# Design review: a minibinder against a DUF1232 domain-containing protein

The target is a DUF1232 domain-containing protein from Pseudomonadota.

Target sequence: MPLRVTFDLEDKDLKFFRASIKRAKETAESASETDILARASEMVAEVKAQDVPAFVRERLDRLTALVEMAQDEEWALASKERKNVLAALAYFADPQDMIPDSIPVLGYIDDAIMIELVVSELKHEIDAFEDFCRYRKEEQSRNRNPNVSRDEYLAMKRRELLARMRRRRSATGSRAGSGRRTRVRLF

Starting binder sequence: SMEERKRKIRELWRQIRELEYRMPPNYFMSLKALKAMVEQIIEKGSEEDMDHLIAYLEKILSQL

A model of the two together, with the target as the first chain:
């Protein structure tokens, strides 16, 4: 079984993260969507080209999934959810929000932590997109009503998954009052 | 051996902590995470986990 390394982040440890994410969200409101996606993709590719540990590589794959979700024309991420995803990606698109690279190998740990925090905030969006992708992959194996196109089946499923995602997001939003510690899993 | 790997990890971690003054202060989260990695891999890691950590710690030292 893979070893799991966990540690707690306290509010003082998270202050830097929260400030960095706030700046990235403000920048994202004025930035080109295409630039945010391109810069996030470039960062992932650059880090993956290096010999990075498996825990970093696994986190980069999650970031790639967010970029793919934002670009998927059949999922057609709605503007509200799209804005949330782009704001999260804007941190990685802005090199000034990153830890300076004077010690690059150590900086990968900070990147992995930030990716975990971002992915955790977007759990419901990611879950819904993954369900859509599984449905789409299996679609060609399904019996079809000859009067309903593939695009119509995908549109119906998309509506279903978006409605479910929004209900689940609303149900979890009321838990925010007790987060003095945030547990981070690196493996 | 397992004990030899643990001794090496402890020594490398000691050297990194002695050079912490050379790091910008914004690496505190990385150091907290690295401390957790060292402690948990020594306690419950495989020899393969330890070999990967040793290589990682050696690379950090080379950049300090």
């Amino acid at each position: 079984m893979p070893l799991r390394v966990t540690f707690d982040l306290e509010d003082k440890d998270l202050k830097f993260f929260r400030a960095s994410i706030k700046r990235a969200k403000e920048t994202a409101e004025s930035a080109s969507e295409t630039d945010i996606l391109a810069r996030a993709s470039e960062m992932v590719a650059e880090v993956k080209a290096q010999d990075v540990p498996a825990f970093v590589r696994e986190r980069l794959d999650r970031l790639t999934a967010l970029v793919e979700m934002a670009q998927d024309e059949e999922w057609a991420l709605a503007s509200k959810e799209r804005k949330n995803v782009l704001a999260a990606l804007a941190y990685f698109a802005d090199p000034q929000d990153m830890i300076p690279d004077s010690i690059p190998v150590l900086g990968y740990i900070d990147d992995a932590i930030m990716i975990e925090l971002v992915v955790s905030e977007l759990k419901h969006e990611i879950d819904a997109f993954e369900d859509f992708c599984r449905y789409r992959k299996e679609e060609q194996s399904r019996n079809r009503n000859p009067n309903v196109s593939r695009d119509e089946y995908l549109a119906m499923k998309r509506r279903e998954l978006l409605a479910r995602m929004r209900r689940r997001r609303s149900a979890t939003g009321s838990r925010a009052g007790s987060g003095r510690r945030t547990r981070v899993r690196l493996f | 051996s397992m004990e030899e790997r643990k001794r090496k990890i402890r020594e490398l971690w000691r050297q990194i902590r002695e050079l912490e003054y050379r790091m910008p202060p914004n690496y505190f989260m990385s150091l907290k995470a690295l401390k957790a990695m060292v402690e948990q891999i020594i306690e419950k890691g495989s020899e393969e986990d330890m070999d990967h950590l040793i290589a990682y710690l050696e690379k950090i030292l080379s950049q300090l």

All structures and binding outcomes here are computed predictions, not laboratory measurements.

## Trial 1: N to E at position 26

Changing N to E at position 26 is expected to make little difference. N26, in a binder loop, rests against the target's I99. Glutamate only grazes target I99 and D110, while binder M29 gains contact with target F17. The starting sequence remains the working design.

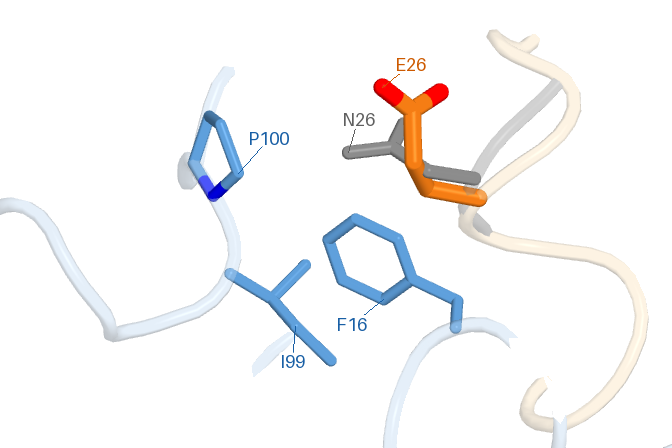
N (gray) to E (orange) at position 26, with target F16, I99 and P100 in blue. Each close-up shows one of several predicted models, with close polar atoms joined by dashes; the text counts only contacts that most of the models share.

## Trial 2: N to I at position 26

N to I at position 26 is expected to neither help nor hurt, and is not kept. Isoleucine extends the loop's contact from target I99 to F16 and P100 as well. A nonpolar side chain suits these neighbours, but the wider contact brings no predicted gain.

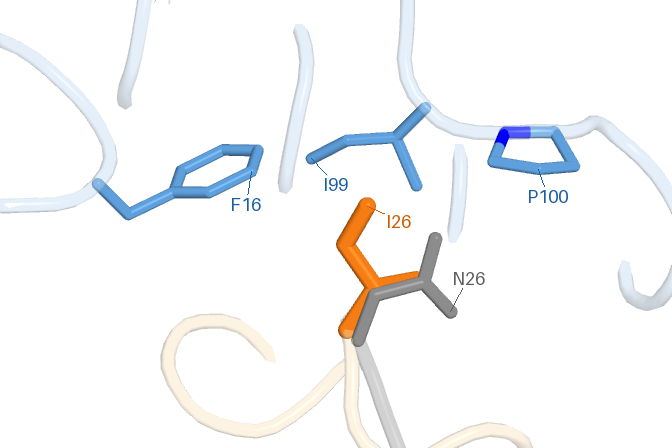
N to I at position 26, beside target F16, I99 and P100.

## Trial 3: N to R at position 26

Predicted binding stays about level with N to R at position 26, so the working design stands. Arginine merely brushes target Q96, I99, P100 and D110. Binder M23 loses its packing against target I103, and binder Y27 its hydrogen bond to that residue's backbone. New packing between binder K32 and target D13 may compensate.

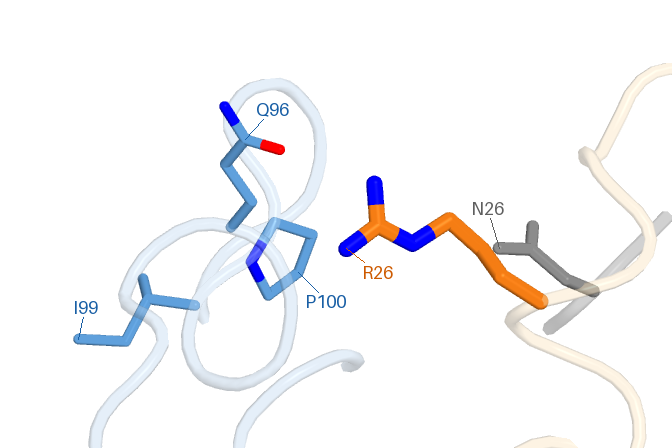
N to R at position 26, near target Q96, I99 and P100.

## Trial 4: D to V at position 49

No real effect is expected from D to V at position 49, which is set aside. In the binder's third helix, both side chains lie against target L3, suggesting that this contact depends little on charge.

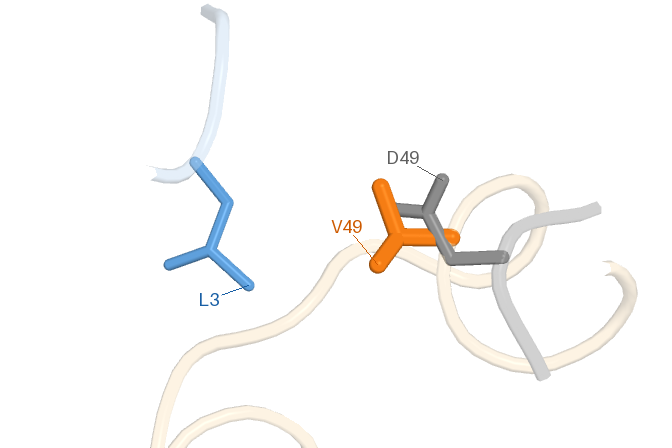
D to V at position 49, beside target L3.

## Trial 5: S to R at position 30

S to R at position 30 is expected to be roughly neutral and is not adopted. S30, in the binder's second helix, sits against target L106 and I109 and hydrogen bonds to D110 and the L106 backbone. Arginine contacts L106 and D110 and forms salt bridges with target D101 and D110. These may only repay the lost hydrogen bonds and the cost of drawing charges out of water.

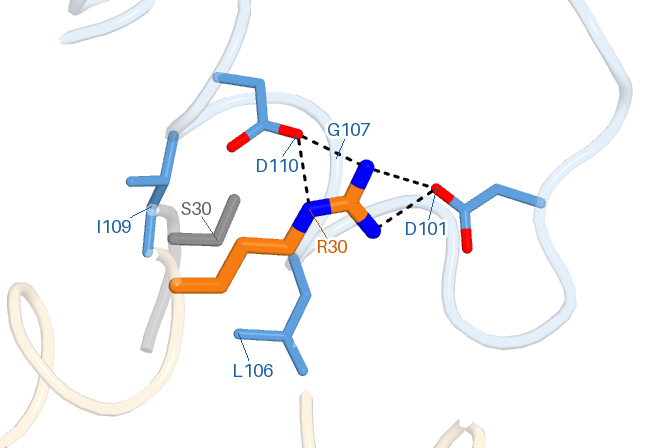
S to R at position 30, among target D101, L106, I109 and D110.

## Trial 6: Y to T at position 27

Y to T at position 27 leaves expected binding much the same, and tyrosine stays. This binder loop residue lies against target I103 and L106 and hydrogen bonds to the backbone at P100 and I103. Threonine retains only the L106 contact. The contacts do not explain why the losses cost so little.

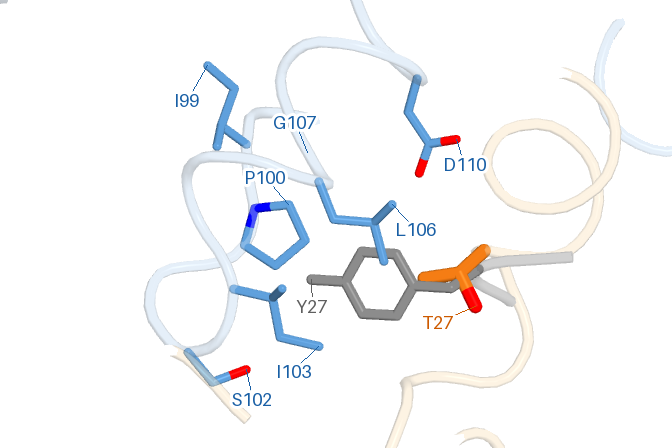
Y to T at position 27, with target P100, S102, I103 and L106.

## Trial 7: N to V at position 26

Neither help nor harm is expected from N to V at position 26, and the working design is unchanged. Valine meets target I99 as asparagine does, and binder Y27 adds a hydrogen bond to target S102. The I99 contact apparently accepts polar and nonpolar partners.

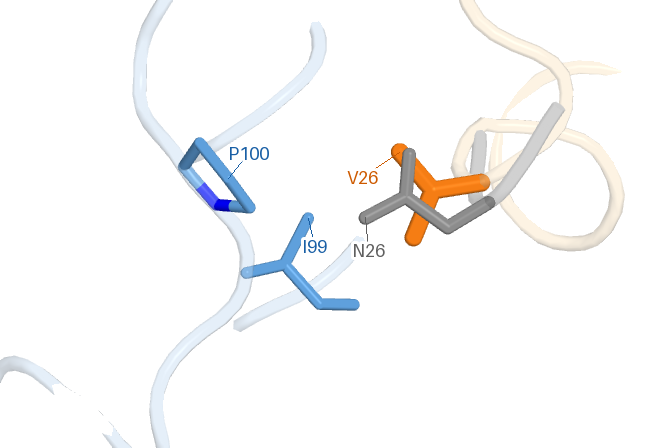
N to V at position 26, next to target I99 and P100.

## Trial 8: S to A at position 30

S to A at position 30 is expected to help greatly, and it enters the working design. Alanine gives up serine's hydrogen bonds and nestles against target L106, I109 and D110. Binder A33 gains contact with target L186. Binder M37 loses target V5, while target V105 loses packing from binder Q63 and a backbone hydrogen bond with binder Y56.

A hydroxyl beside leucine and isoleucine may cost more to strip of water than its bonds return. Alanine would avoid that cost, whereas arginine exchanges one polar group for another.

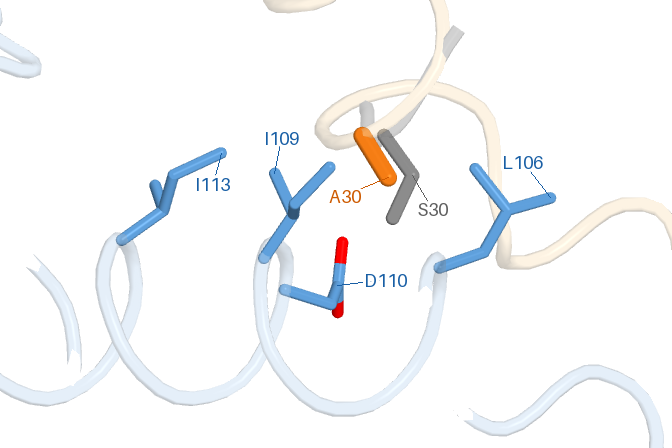
S to A at position 30, among target L106, I109, D110 and I113.

## Trial 9: A to N at position 36

A to N at position 36 is expected to hurt badly and is dropped. A36, in the binder's second helix, lies against target F7. The asparagine variant yields no reliable model of the complex, so its contacts are unknown. A larger, polar group may fit poorly against the aromatic ring.

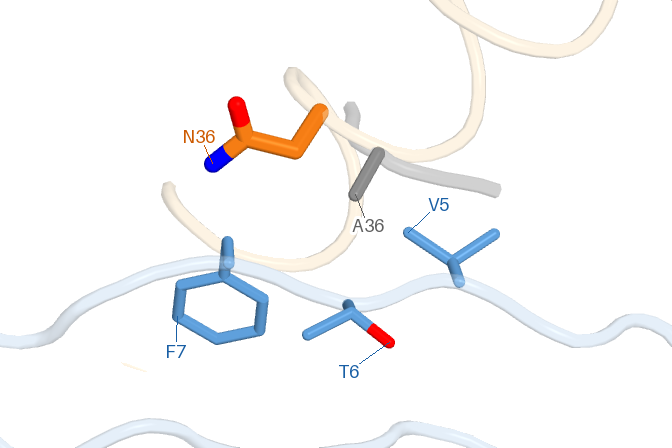
A to N at position 36, with target V5, T6 and F7.

## Trial 10: M to W at position 23

Changing M to W at position 23 is expected to hurt severely, so methionine stays. From the binder's loop, M23 reaches target I103 and L106, but tryptophan meets only L106. Binder A30 also loses target D110, and binder A33 loses target L186. The rigid ring may unsettle a fit that flexible methionine allows.

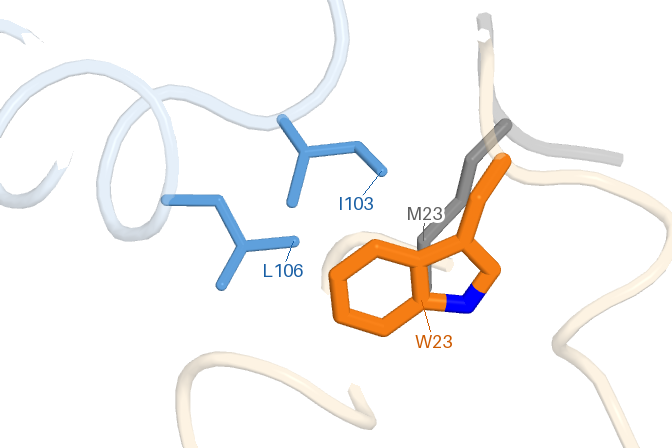
M to W at position 23, beside target I103 and L106.

## Trial 11: L to Q at position 34

L to Q at position 34 is expected to do considerable harm and is discarded. In the working design, this second-helix leucine only skims target L106 and I109, and the glutamine variant cannot be placed reliably. Such light contact hardly explains the loss. Leucine may instead support the binder's fold or keep this region nonpolar.

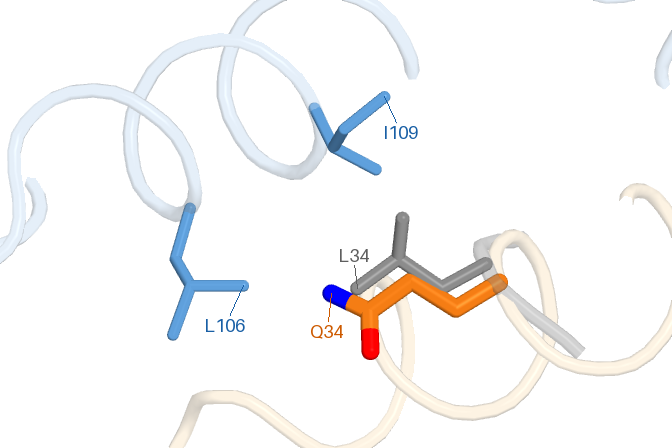
L to Q at position 34, near target L106 and I109.

## Trial 12: Q to S at position 40

Q to S at position 40 is expected to hurt, and glutamine is retained. From the binder's second helix, Q40 lies along target V5 and hydrogen bonds to the T6 backbone. Serine, probably too short for either role, only grazes target L3, R4 and V5. Binder K44 and D49 lose target L3, and binder A33 loses target L186.

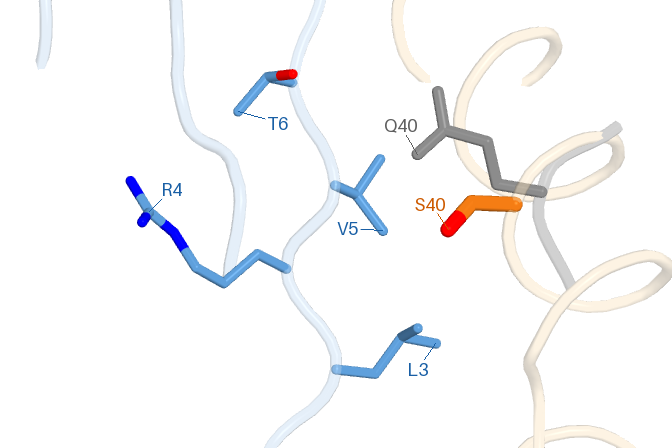
Q to S at position 40, alongside target L3, R4, V5 and T6.

## Trial 13: A to Y at position 36

A to Y at position 36 is expected to hurt greatly and is not kept. Tyrosine still contacts target F7, and the links to target V5 and V105 lost in trial 8 return. However, binder N26 and Y27 lose target I99, and Y27 loses its bond to the target's P100 backbone. The added bulk may shift the binder at the loop's expense.

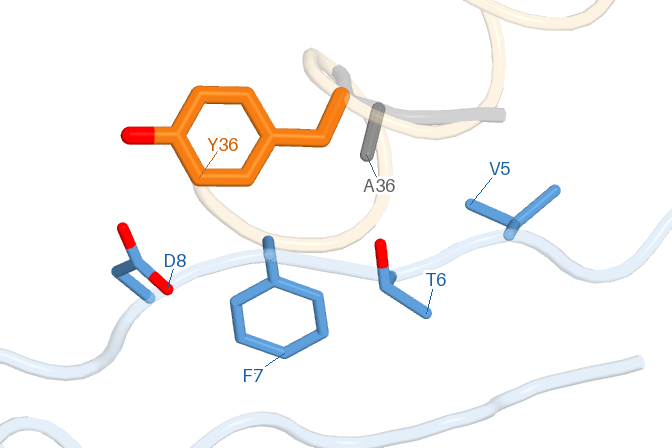
A to Y at position 36, with target V5, T6, F7 and D8.

## Trial 14: A to L at position 36

Heavy harm is expected from A to L at position 36, so alanine remains against target F7. No dependable bound arrangement emerges for leucine. Since polar, aromatic and aliphatic replacements all fare poorly, size is the likeliest shared problem.

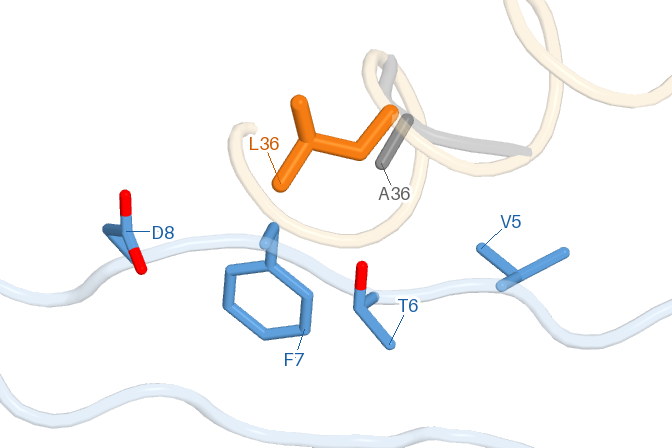
A to L at position 36, overlaid on the earlier design's pose, with target V5, T6, F7 and D8.

## Trial 15: F to P at position 28

F to P at position 28 is expected to hurt and is left out. F28 begins the binder's second helix and leans on target D13 and F16, whereas proline scarcely reaches D13. Binder M29 gains target F16 and M114, and binder K32 forms a salt bridge with target E10. Yet binder N26, A30 and A33 lose target I99, D110 and L186, respectively. Losing the aromatic surface, constraining the backbone, or both may be responsible.

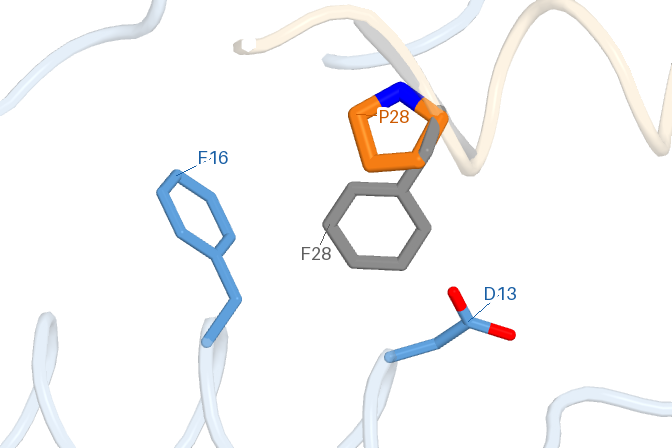
F to P at position 28, beside target D13 and F16.

## Trial 16: Y to M at position 56

Y to M at position 56 is expected to help by a wide margin, and it joins the working design. Tyrosine in the binder's third helix contacts target P53, while methionine settles against target V105. Binder L31 also gains contact with target L106. A slimmer, flexible side chain may let the binder sit more snugly on this nonpolar patch.

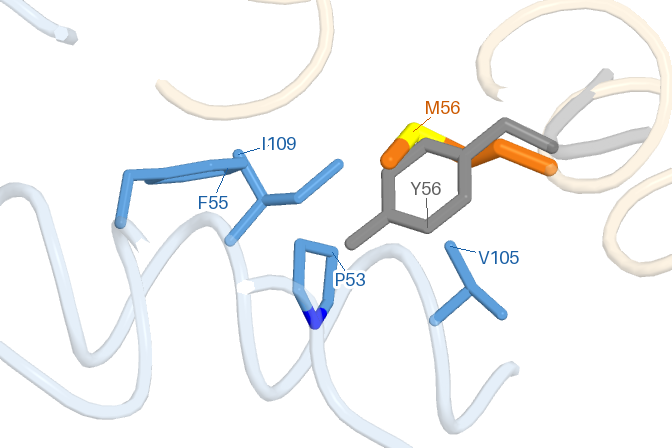
Y to M at position 56, among target P53, F55, V105 and I109.

## Trial 17: N to R at position 26

N to R at position 26 is now expected to hurt, so asparagine stays. Arginine trades packing against target I99 for glancing contact with F16, I99 and D110. As in trial 3, binder M23 loses target I103, and binder Y27 its bond to that backbone. This time binder F28 also loses target D13, although binder M29 gains target L9. The same change is neutral on the starting sequence, so the working design may leave the loop less freedom to adjust.

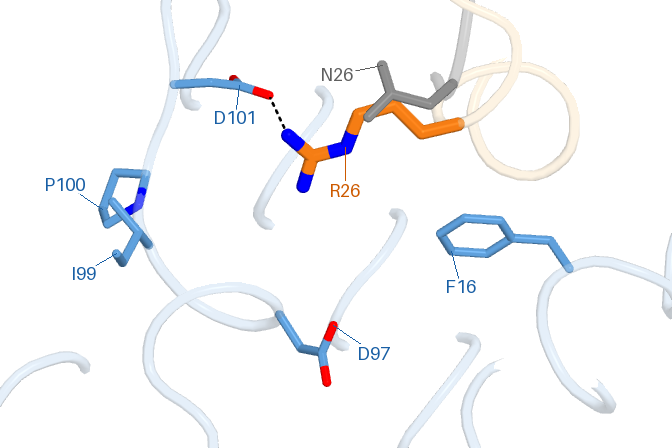
N to R at position 26, near target F16, D97, I99, P100 and D101.

## The final design

The best design combines S to A at position 30 with Y to M at position 56, and is predicted to bind far better than the start. Its interface is modelled with confidence.

Final sequence: SMEERKRKIRELWRQIRELEYRMPPNYFMALKALKAMVEQIIEKGSEEDMDHLIAMLEKILSQL

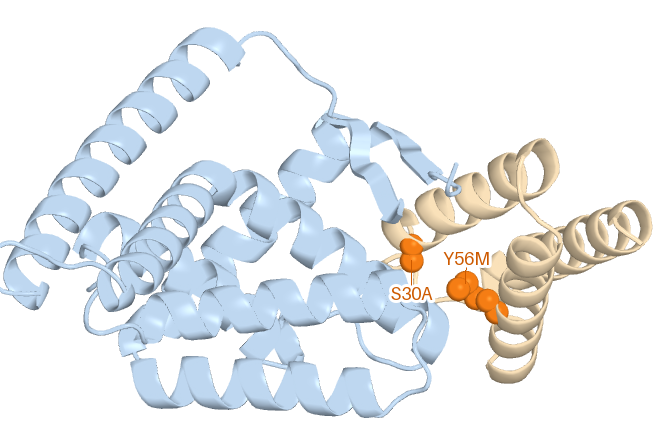
The whole final complex, with the target pale blue, the binder pale orange and the changed side chains at positions 30 and 56 as orange spheres.

## What this target wants from a binder

The predictions favor close nonpolar packing around target I103, V105, L106 and I109. Both gains arise here, from a small alanine at binder position 30 and a flexible methionine at 56. Binder M23, L31 and I60 share this patch, with methionine preferred over tryptophan at 23.

Along the binder's second helix, they favor alanine at 36 against target F7, a long hydrogen-bonding glutamine at 40 reaching target V5 and T6, and phenylalanine at 28 against target D13 and F16. They argue against larger residues at 36, serine at 40, proline at 28 and polar glutamine in place of L34.

Binder positions 26, 27 and 49 tolerate the changes tried on the starting sequence, but such tolerance may not carry over: arginine at 26 is disfavored in the final design. Overall, the predictions reward side chains that fit, while added bulk or salt bridges alone bring no expected gain in binding.